# Residue replacements in a minibinder against nitrogen regulatory protein P-II

The target was bacterial nitrogen regulatory protein P-II.

Target sequence: MKLLRVEIIANRSIEEDMHDAFRKAGIVRHYTKFPVVHGVGTSGPRRGDHVWPEENFVLTTYCEEEELDAIVDVVRELKDFFCDEGIKVFVSKAKEIL

Starting binder sequence: SERMLRRLRDQFLRALRKRAPGMSEEEIRELVDEFIRDLGENFEEGFKLMEKFLEKVAERMRKYTDDEEEIEKVLDHLFKPFLWAMKMQ

In silico complex, binder last:
């Protein structure tokens, strides 16, 4: 079994909904979350002052492939209900050294 | 709950700002705040209130577009977050 690092980047508008869904599914019991306060557009942070900037969060968790499948299922359901909200999931191989 | 209502309000504002062509910020806030207030005061009537809200949104959008399919897509984008909120209660 290979250890995987799962990184979720999503709009803060669904942050609590995502946590509720993970809790209900009994997954992502251990995670690190970076509450990103600003989305920076391609024109830079100085150009976003006339538009509400996107606020995203980054959630990371380490799991095995079986839990990854469950995470993806939950996120797919979220995307179905929150069609306009950006949610991206990235996965990479990981090795816990310490 | 007040947390659910705040989340739903923010989600509706975001959806209409993104997808309701021509509607002003004031029009959007008026529609959303009226619904959220009504839902908070009479939660058990939630689906009836949502239906009325969707009708008002559609009526306002018709001032700015003739595309009924686009209107239906916007209503769906509002209804799905509402369904999620009711499901998780």
């Amino acid at each position: 079994m290979k250890l995987l690092r799962v990184e979720i980047i999503a709009n803060r508008s669904i942050e609590e909904d995502m946590h509720d869904a993970f809790r209900k599914a009994g997954i992502v019991r251990h995670y690190t979350k970076f509450p990103v306060v600003h989305g920076v557009g391609t024109s830079g942070p100085r150009r976003g002052d006339h538009v509400w900037p996107e606020e995203n969060f980054v959630l990371t968790t380490y799991c095995e492939e079986e839990e990854l499948d469950a995470i993806v299922d939950v996120v797919r359901e979220l995307k179905d209900f929150f069609c306009d909200e950006g949610i991206k999931v990235f996965v990479s191989k990981a090795k816990e050294i310490l | 709950s007040e947390r659910m209502l705040r989340r739903l309000r923010d989600q509706f504002l975001r959806a209409l700002r993104k997808r309701a062509p021509g509607m002003s910020e004031e029009e959007i806030r008026e529609l959303v705040d009226e619904f959220i207030r009504d839902l908070g005061e009479n939660f058990e009537e939630g689906f009836k209130l949502m239906e009325k809200f969707l009708e008002k949104v559609a009526e306002r959008m018709r001032k700015y577009t003739d595309d009924e399919e686009e209107i239906e897509k916007v209503l769906d984008h509002l209804f799905k977050p509402f369904l999620w909120a009711m499901k998780m209660q």

All structures and changes in binding were computed predictions, not measurements.

## Trial 1: R7→S and R14→W

Both replacements lay in helix 1 of the starting binder, the initial template. R7 had formed salt bridges with target E16, D17 and D20, and R14 with target E54 and E85. The variant was predicted to reduce binding. S7 made only a hydrogen bond to target D17, and W14 rested against target N11 and E85. Removing positive charges from this acidic surface probably caused the decline.

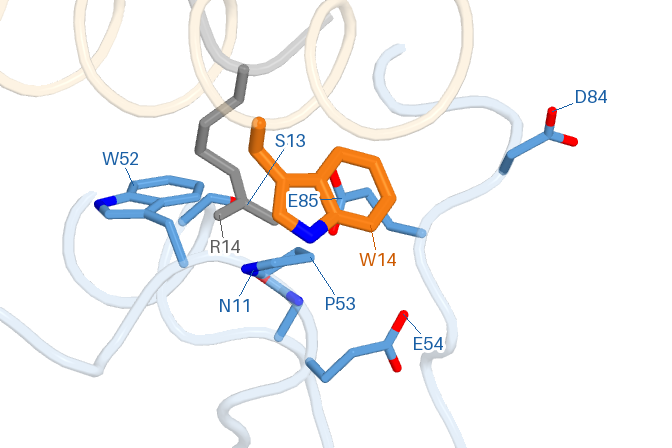
R14→W near target N11, E54 and E85, with the old side chain gray, the new one orange and target residues blue. Only one of the repeated predictions is pictured each time, with dashes for its possible hydrogen bonds; only those that persist from model to model count as bonds in the text.

## Trial 2: D76→E and P81→L

In binder helix 4, D76 had made no persistent target contact, while P81 had touched target F82. There was reason to expect stronger binding, and both replacements entered the template. E76 remained off the interface, while L81 lay against target F82. Leucine may have suited that aromatic ring, or the helix, better than proline, although its effect was not isolated.

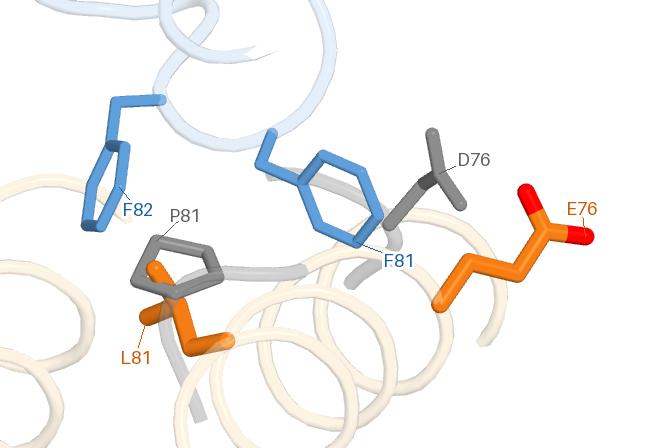
P81→L and D76→E, with target F81 and F82.

## Trial 3: R14→H and R19→E

In binder helix 1, R14 had engaged target S13 and E85, and R19 had paired with target D84. With these replacements, the modelled association deteriorated sharply. The binder could not be placed reliably, so new contacts were unknown. Losing both arginines and adding an acid near target D84 presumably spoiled the charge match.

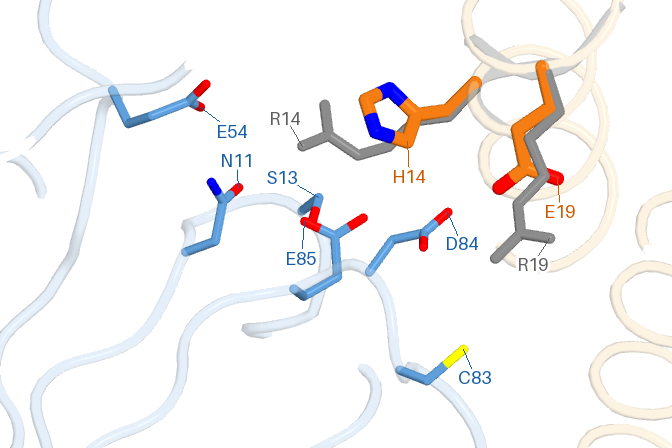
R14→H and R19→E overlaid on the template's pose, near target S13, D84 and E85.

## Trial 4: R7→N and R14→Q

Binder R7 had contacted target E16, D17 and the S13 backbone, while R14 had contacted target S13 and E85. The pair was predicted to be strongly affinity-reducing. No dependable bound arrangement emerged. Neutral amides can form hydrogen bonds, but probably could not substitute for the reach and charge of the arginines.

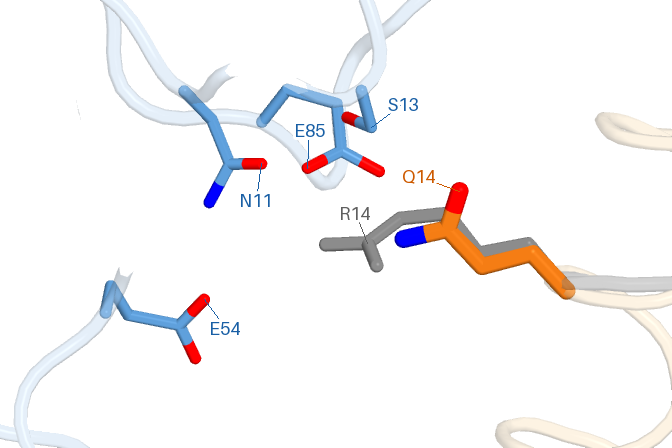
R14→Q overlaid on the template's pose, near target S13, E54 and E85.

## Trial 5: Q11→H and E59→K

Binder Q11, in helix 1, had hydrogen-bonded to target D17 and the S13 backbone and touched target F82. E59, in helix 3, had no regular target partner. The computed effect was to improve binding, and both replacements were carried forward. H11 kept the bond to target D17 and lay against both D17 and F82, while binder H77 gained contact with target C83. The imidazole may have suited this partly polar, partly aromatic site. K59 stayed unengaged but could have helped through overall charge.

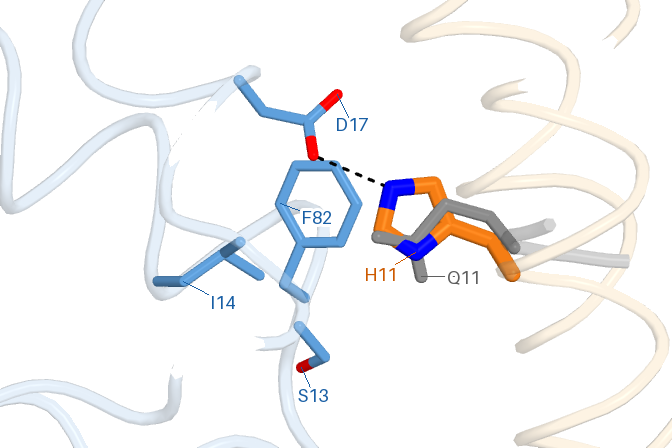
Q11→H among target S13, I14, D17 and F82.

## Trial 6: V74→T

Binder V74, in helix 4, had made no lasting contact with the target. The prediction gave reason to expect stronger binding, and T74 joined the template. Threonine also stayed off the interface, but nearby binder H77 gained contact with target F82 and a hydrogen bond to target D84. The benefit was probably indirect, perhaps a small adjustment of helix 4.

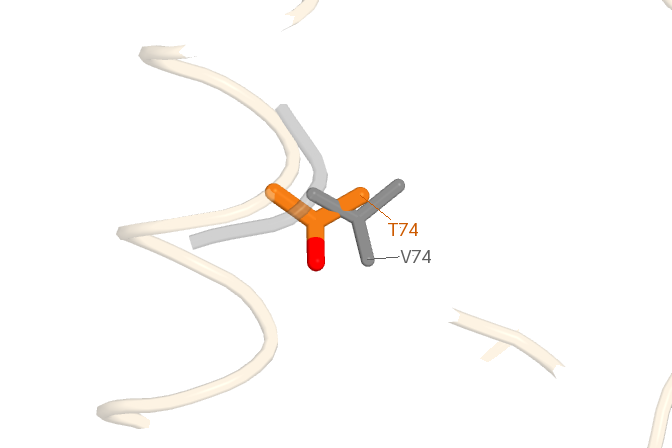
V74→T, with no target residue close enough to show.

## Trial 7: R3→K and P21→K

Binder R3, in helix 1, had formed salt bridges with target E16 and D20, while P21 sat in a loop without steady target contact. With these replacements, the modelled association seemed to hold, and the template was unchanged. K3 preserved both bridges, although it approached the like-charged target R23, and K21 found no partner. Lysine apparently supplied the charge needed at position 3.

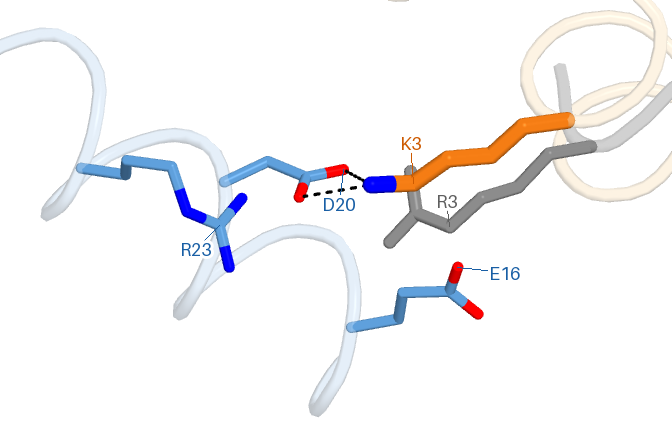
R3→K near target E16, D20 and R23.

## Trial 8: D10→E and E69→K

Neither binder D10, in helix 1, nor E69, in helix 4, had consistently touched the target. The pair was predicted to be affinity-neutral and was not retained. Neither new side chain engaged the target, suggesting that added positive charge away from the interface was not automatically useful.

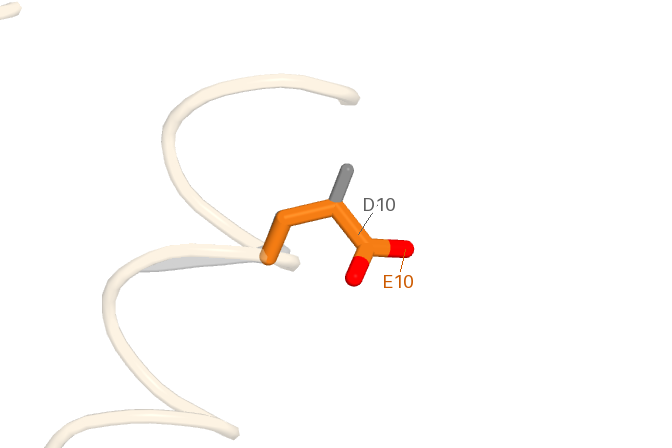
D10→E, with no target residue within drawing range.

## Trial 9: R3→K

Binder R3, the partner of target E16 and D20, was replaced alone. This did essentially nothing to predicted binding, and the template kept arginine. K3 again paired with both acids, supporting the inference that either basic side chain served here.

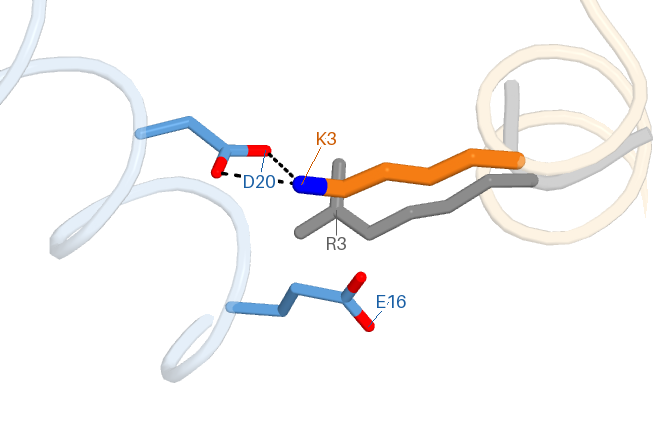
R3→K beside target E16 and D20.

## Trial 10: R3→K and F79→Y

Binder R3 had bridged target E16 and D20, whereas F79, in helix 4, had no stable target contact. Binding was expected to be neither stronger nor weaker, and neither replacement was adopted. K3 maintained the bridges. Y79 did not engage the target, so its added hydroxyl probably had little to offer.

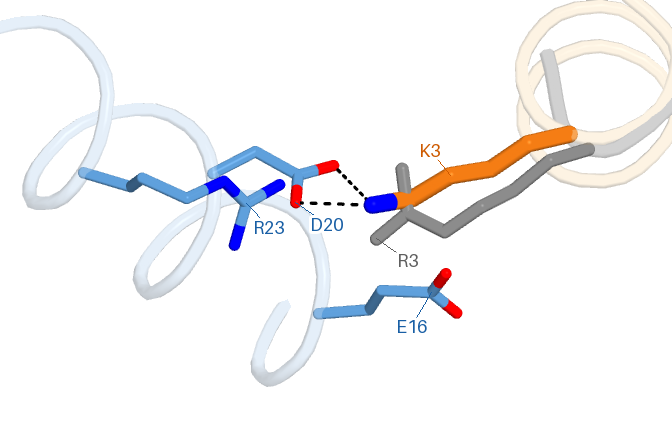
R3→K with target E16, D20 and R23.

## Trial 11: R14→F and K87→N

Binder R14 had hydrogen-bonded to target N11 and S13 and paired with target E54 and E85. K87, in helix 4, had formed a salt bridge with target E77 and a backbone hydrogen bond to target K24. The modelled association deteriorated severely. The binder adopted a different pose, with F14 against target D17, L78, F81 and F82, and N87 disengaged. With both charged anchors gone, phenylalanine may have been drawn to the hydrophobic patch that binder W84 had occupied.

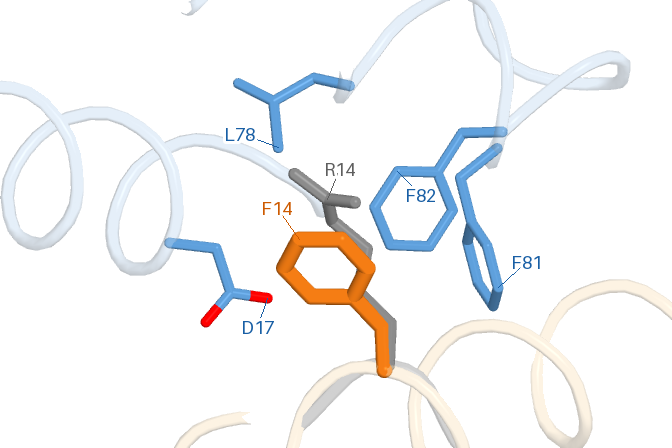
R14→F with the old binder overlaid on the new pose, near target D17, L78, F81 and F82.

## Trial 12: R14→N and W84→L

Binder R14 had engaged target N11, S13, E54 and E85. W84, in helix 4, had covered target D17, A21, E77, L78, F81 and F82. The prediction marked the pair as strongly affinity-reducing. No reliable complex was obtained. The shorter side chains probably weakened the polar network and the hydrophobic contact at once.

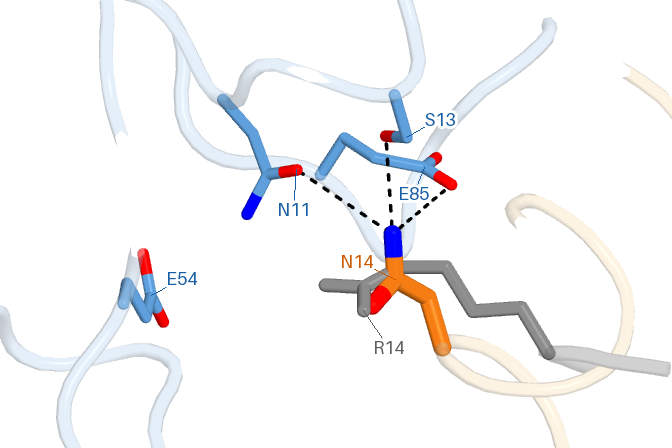
R14→N, with target N11, S13, E54 and E85.

## Trial 13: R3→N and H11→F

Binder R3 had paired with target E16 and D20, and H11 had hydrogen-bonded to target D17 while touching F82. The variant greatly reduced computed binding. N3 only grazed target E16. F11 lay against target S13, I14, F82 and E85 without the bond to D17, and binder R14 lost its hydrogen bonds to target N11 and S13. The new packing apparently could not offset the polar losses, though neither replacement was tested alone.

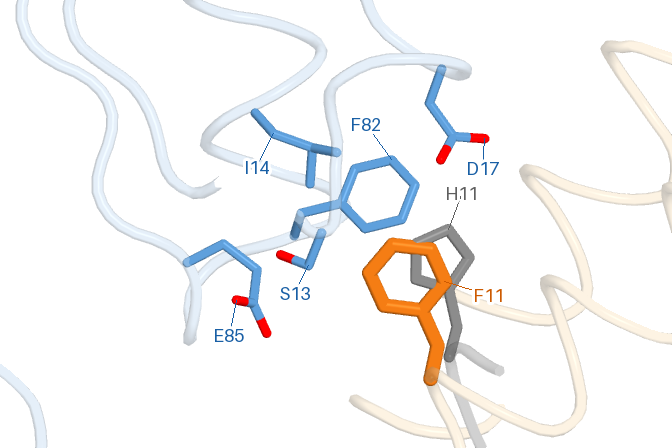
H11→F among target S13, I14, D17, F82 and E85.

## Trial 14: R37→E

Binder R37, in helix 2, had no sustained target contact. There was no reason to expect stronger or weaker binding, and the template stood. E37 likewise made no contact, so the charge reversal was probably too remote to matter.

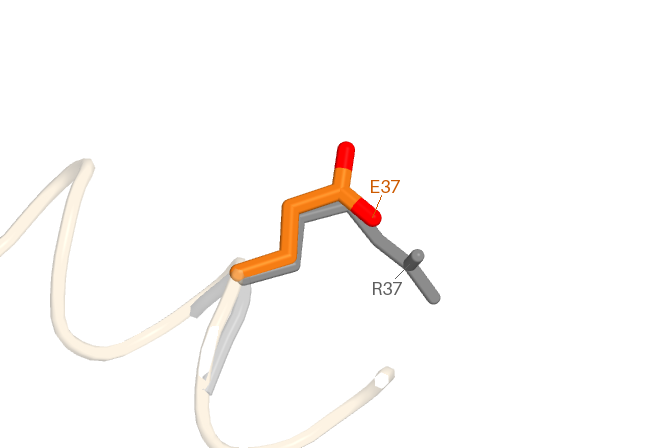
R37→E, with no target residue near enough to draw.

## Trial 15: R14→N and W84→F

Binder R14 had linked target N11, S13, E54 and E85, while W84 had covered the patch around target L78, F81 and F82. With these replacements, the modelled association seemed to deteriorate. N14 made only a hydrogen bond to target E85. F84 retained most of the patch but not target A21 or E77. The decline was milder than when N14 accompanied L84, suggesting that an aromatic ring filled this site better than leucine.

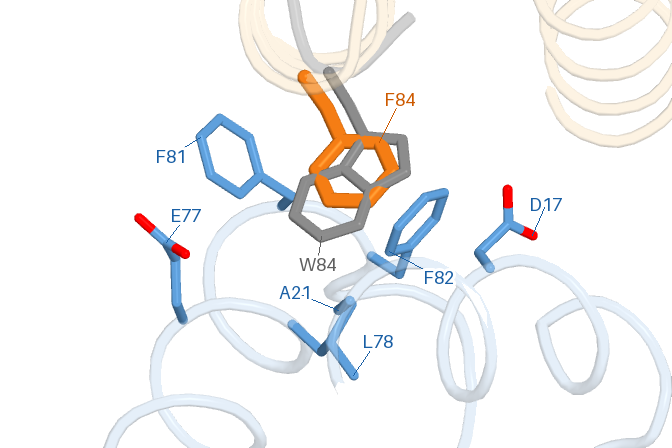
W84→F with target D17, A21, E77, L78, F81 and F82.

## Trial 16: R14→E

Binder R14, which had bonded to target N11, S13, E54 and E85, was replaced alone. The change was computed to be strongly affinity-reducing. E14 lost that network and sat near the like-charged target E85. Binder H77 also lost contact with target F82 and C83, and binder K80 its salt bridge to target D80. Repulsion probably compounded the loss of arginine's bonds.

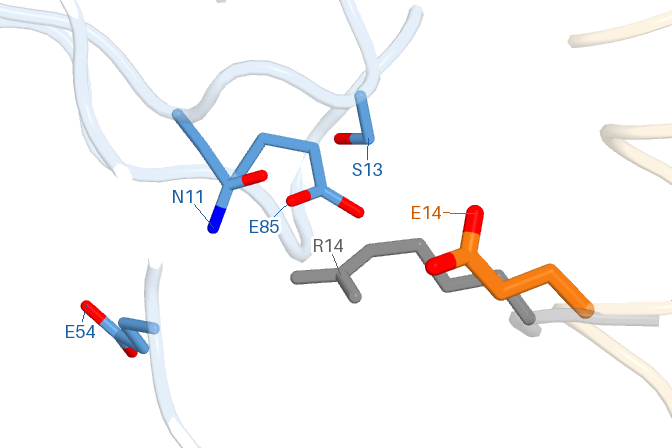
R14→E near target N11, S13, E54 and E85.

## Trial 17: R14→M and P21→L

Binder R14 had made polar contacts with target N11, S13, E54 and E85, while loop residue P21 had no regular partner. Relative to the template, the variant reduced predicted binding. M14 touched only target S13, and L21 remained unengaged. Methionine is long and flexible but uncharged, so length alone seemed insufficient at position 14.

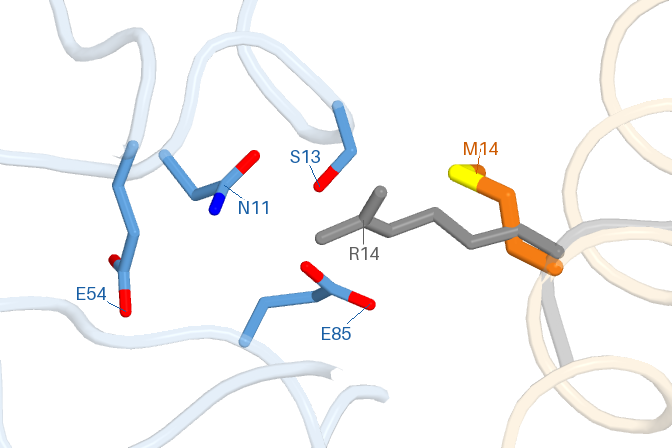
R14→M beside target N11, S13, E54 and E85.

## Trial 18: L81→H

Binder L81 had rested against target F82. There was reason to expect much weaker binding with histidine. H81 still touched target F82 and added a hydrogen bond to target D17, but the pose shifted. Binder R3 lost its salt bridges to target E16 and D20, and binder R6 its bridge to E16. A polar ring at this nonpolar contact may have pulled the binder out of alignment.

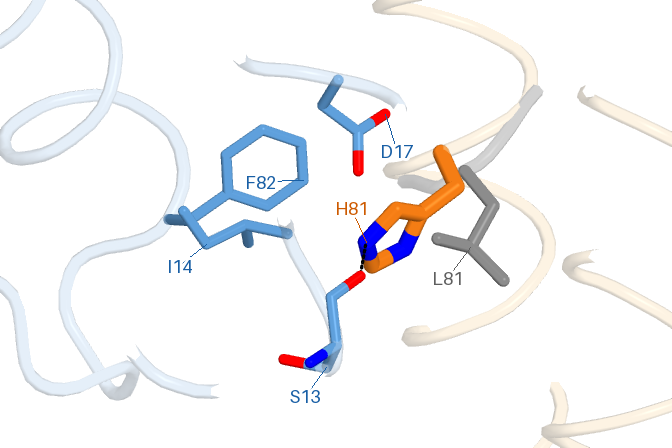
L81→H with the old binder overlaid on the new pose, near target D17 and F82.

## Trial 19: H11→M and K18→E

In binder helix 1, H11 had engaged target D17 and F82, and K18 had paired with target E85. The modelled association deteriorated markedly. M11 touched target F82 but lost the hydrogen bond to D17. E18 paired instead with target R46, while binder H77 lost its packing against target F82, C83 and D84. The new salt bridge apparently could not compensate, and either replacement may have contributed.

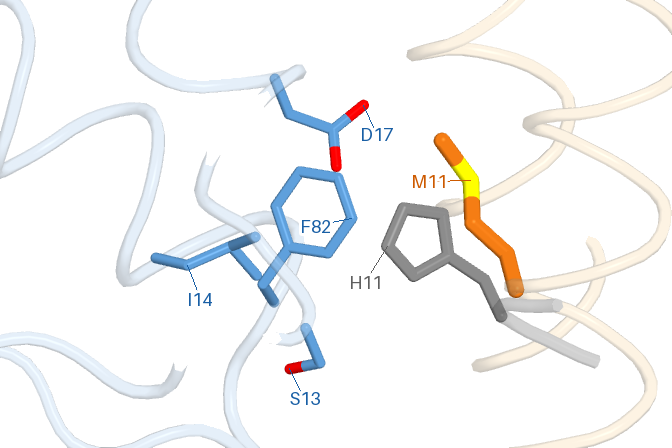
H11→M among target S13, I14, D17 and F82.

## The design with Q11→H, E59→K, V74→T, D76→E and P81→L

The best design was the template established in trial 6. It was predicted to bind far better than the starting binder, with a confidently modelled interface.

Final binder sequence: SERMLRRLRDHFLRALRKRAPGMSEEEIRELVDEFIRDLGENFEEGFKLMEKFLEKVAKRMRKYTDDEEEIEKTLEHLFKLFLWAMKMQ

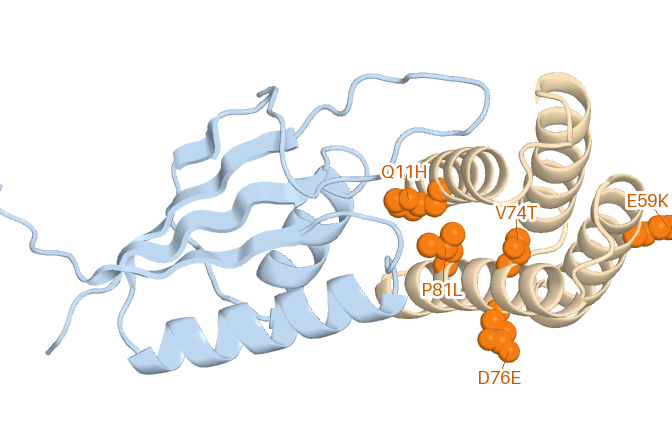
The final complex, with the target pale blue, the binder pale orange and side chains differing from the start as orange spheres.

The predictions favored a basic face on binder helix 1, with R3, R6 and R7 toward target E16, D17 and D20, and R14, K18 and R19 toward target E54, D84 and E85. Lysine sufficed at position 3, but every variant lacking R14 fared worse. Position 11 appeared to need a hydrogen-bonding partner for target D17 that also fitted against F82, as histidine did.

On binder helix 4, the predictions favored nonpolar leucine at position 81 and a large aromatic residue at 84, against the target patch of L78, F81 and F82. Binder H77, K80, K87 and M88 lined that patch, and threonine at 74 seemed to help indirectly. The changes to avoid were removing or reversing the positive charges facing target acids, losing the hydrogen bond at position 11, placing histidine at 81 and giving up the aromatic ring at 84.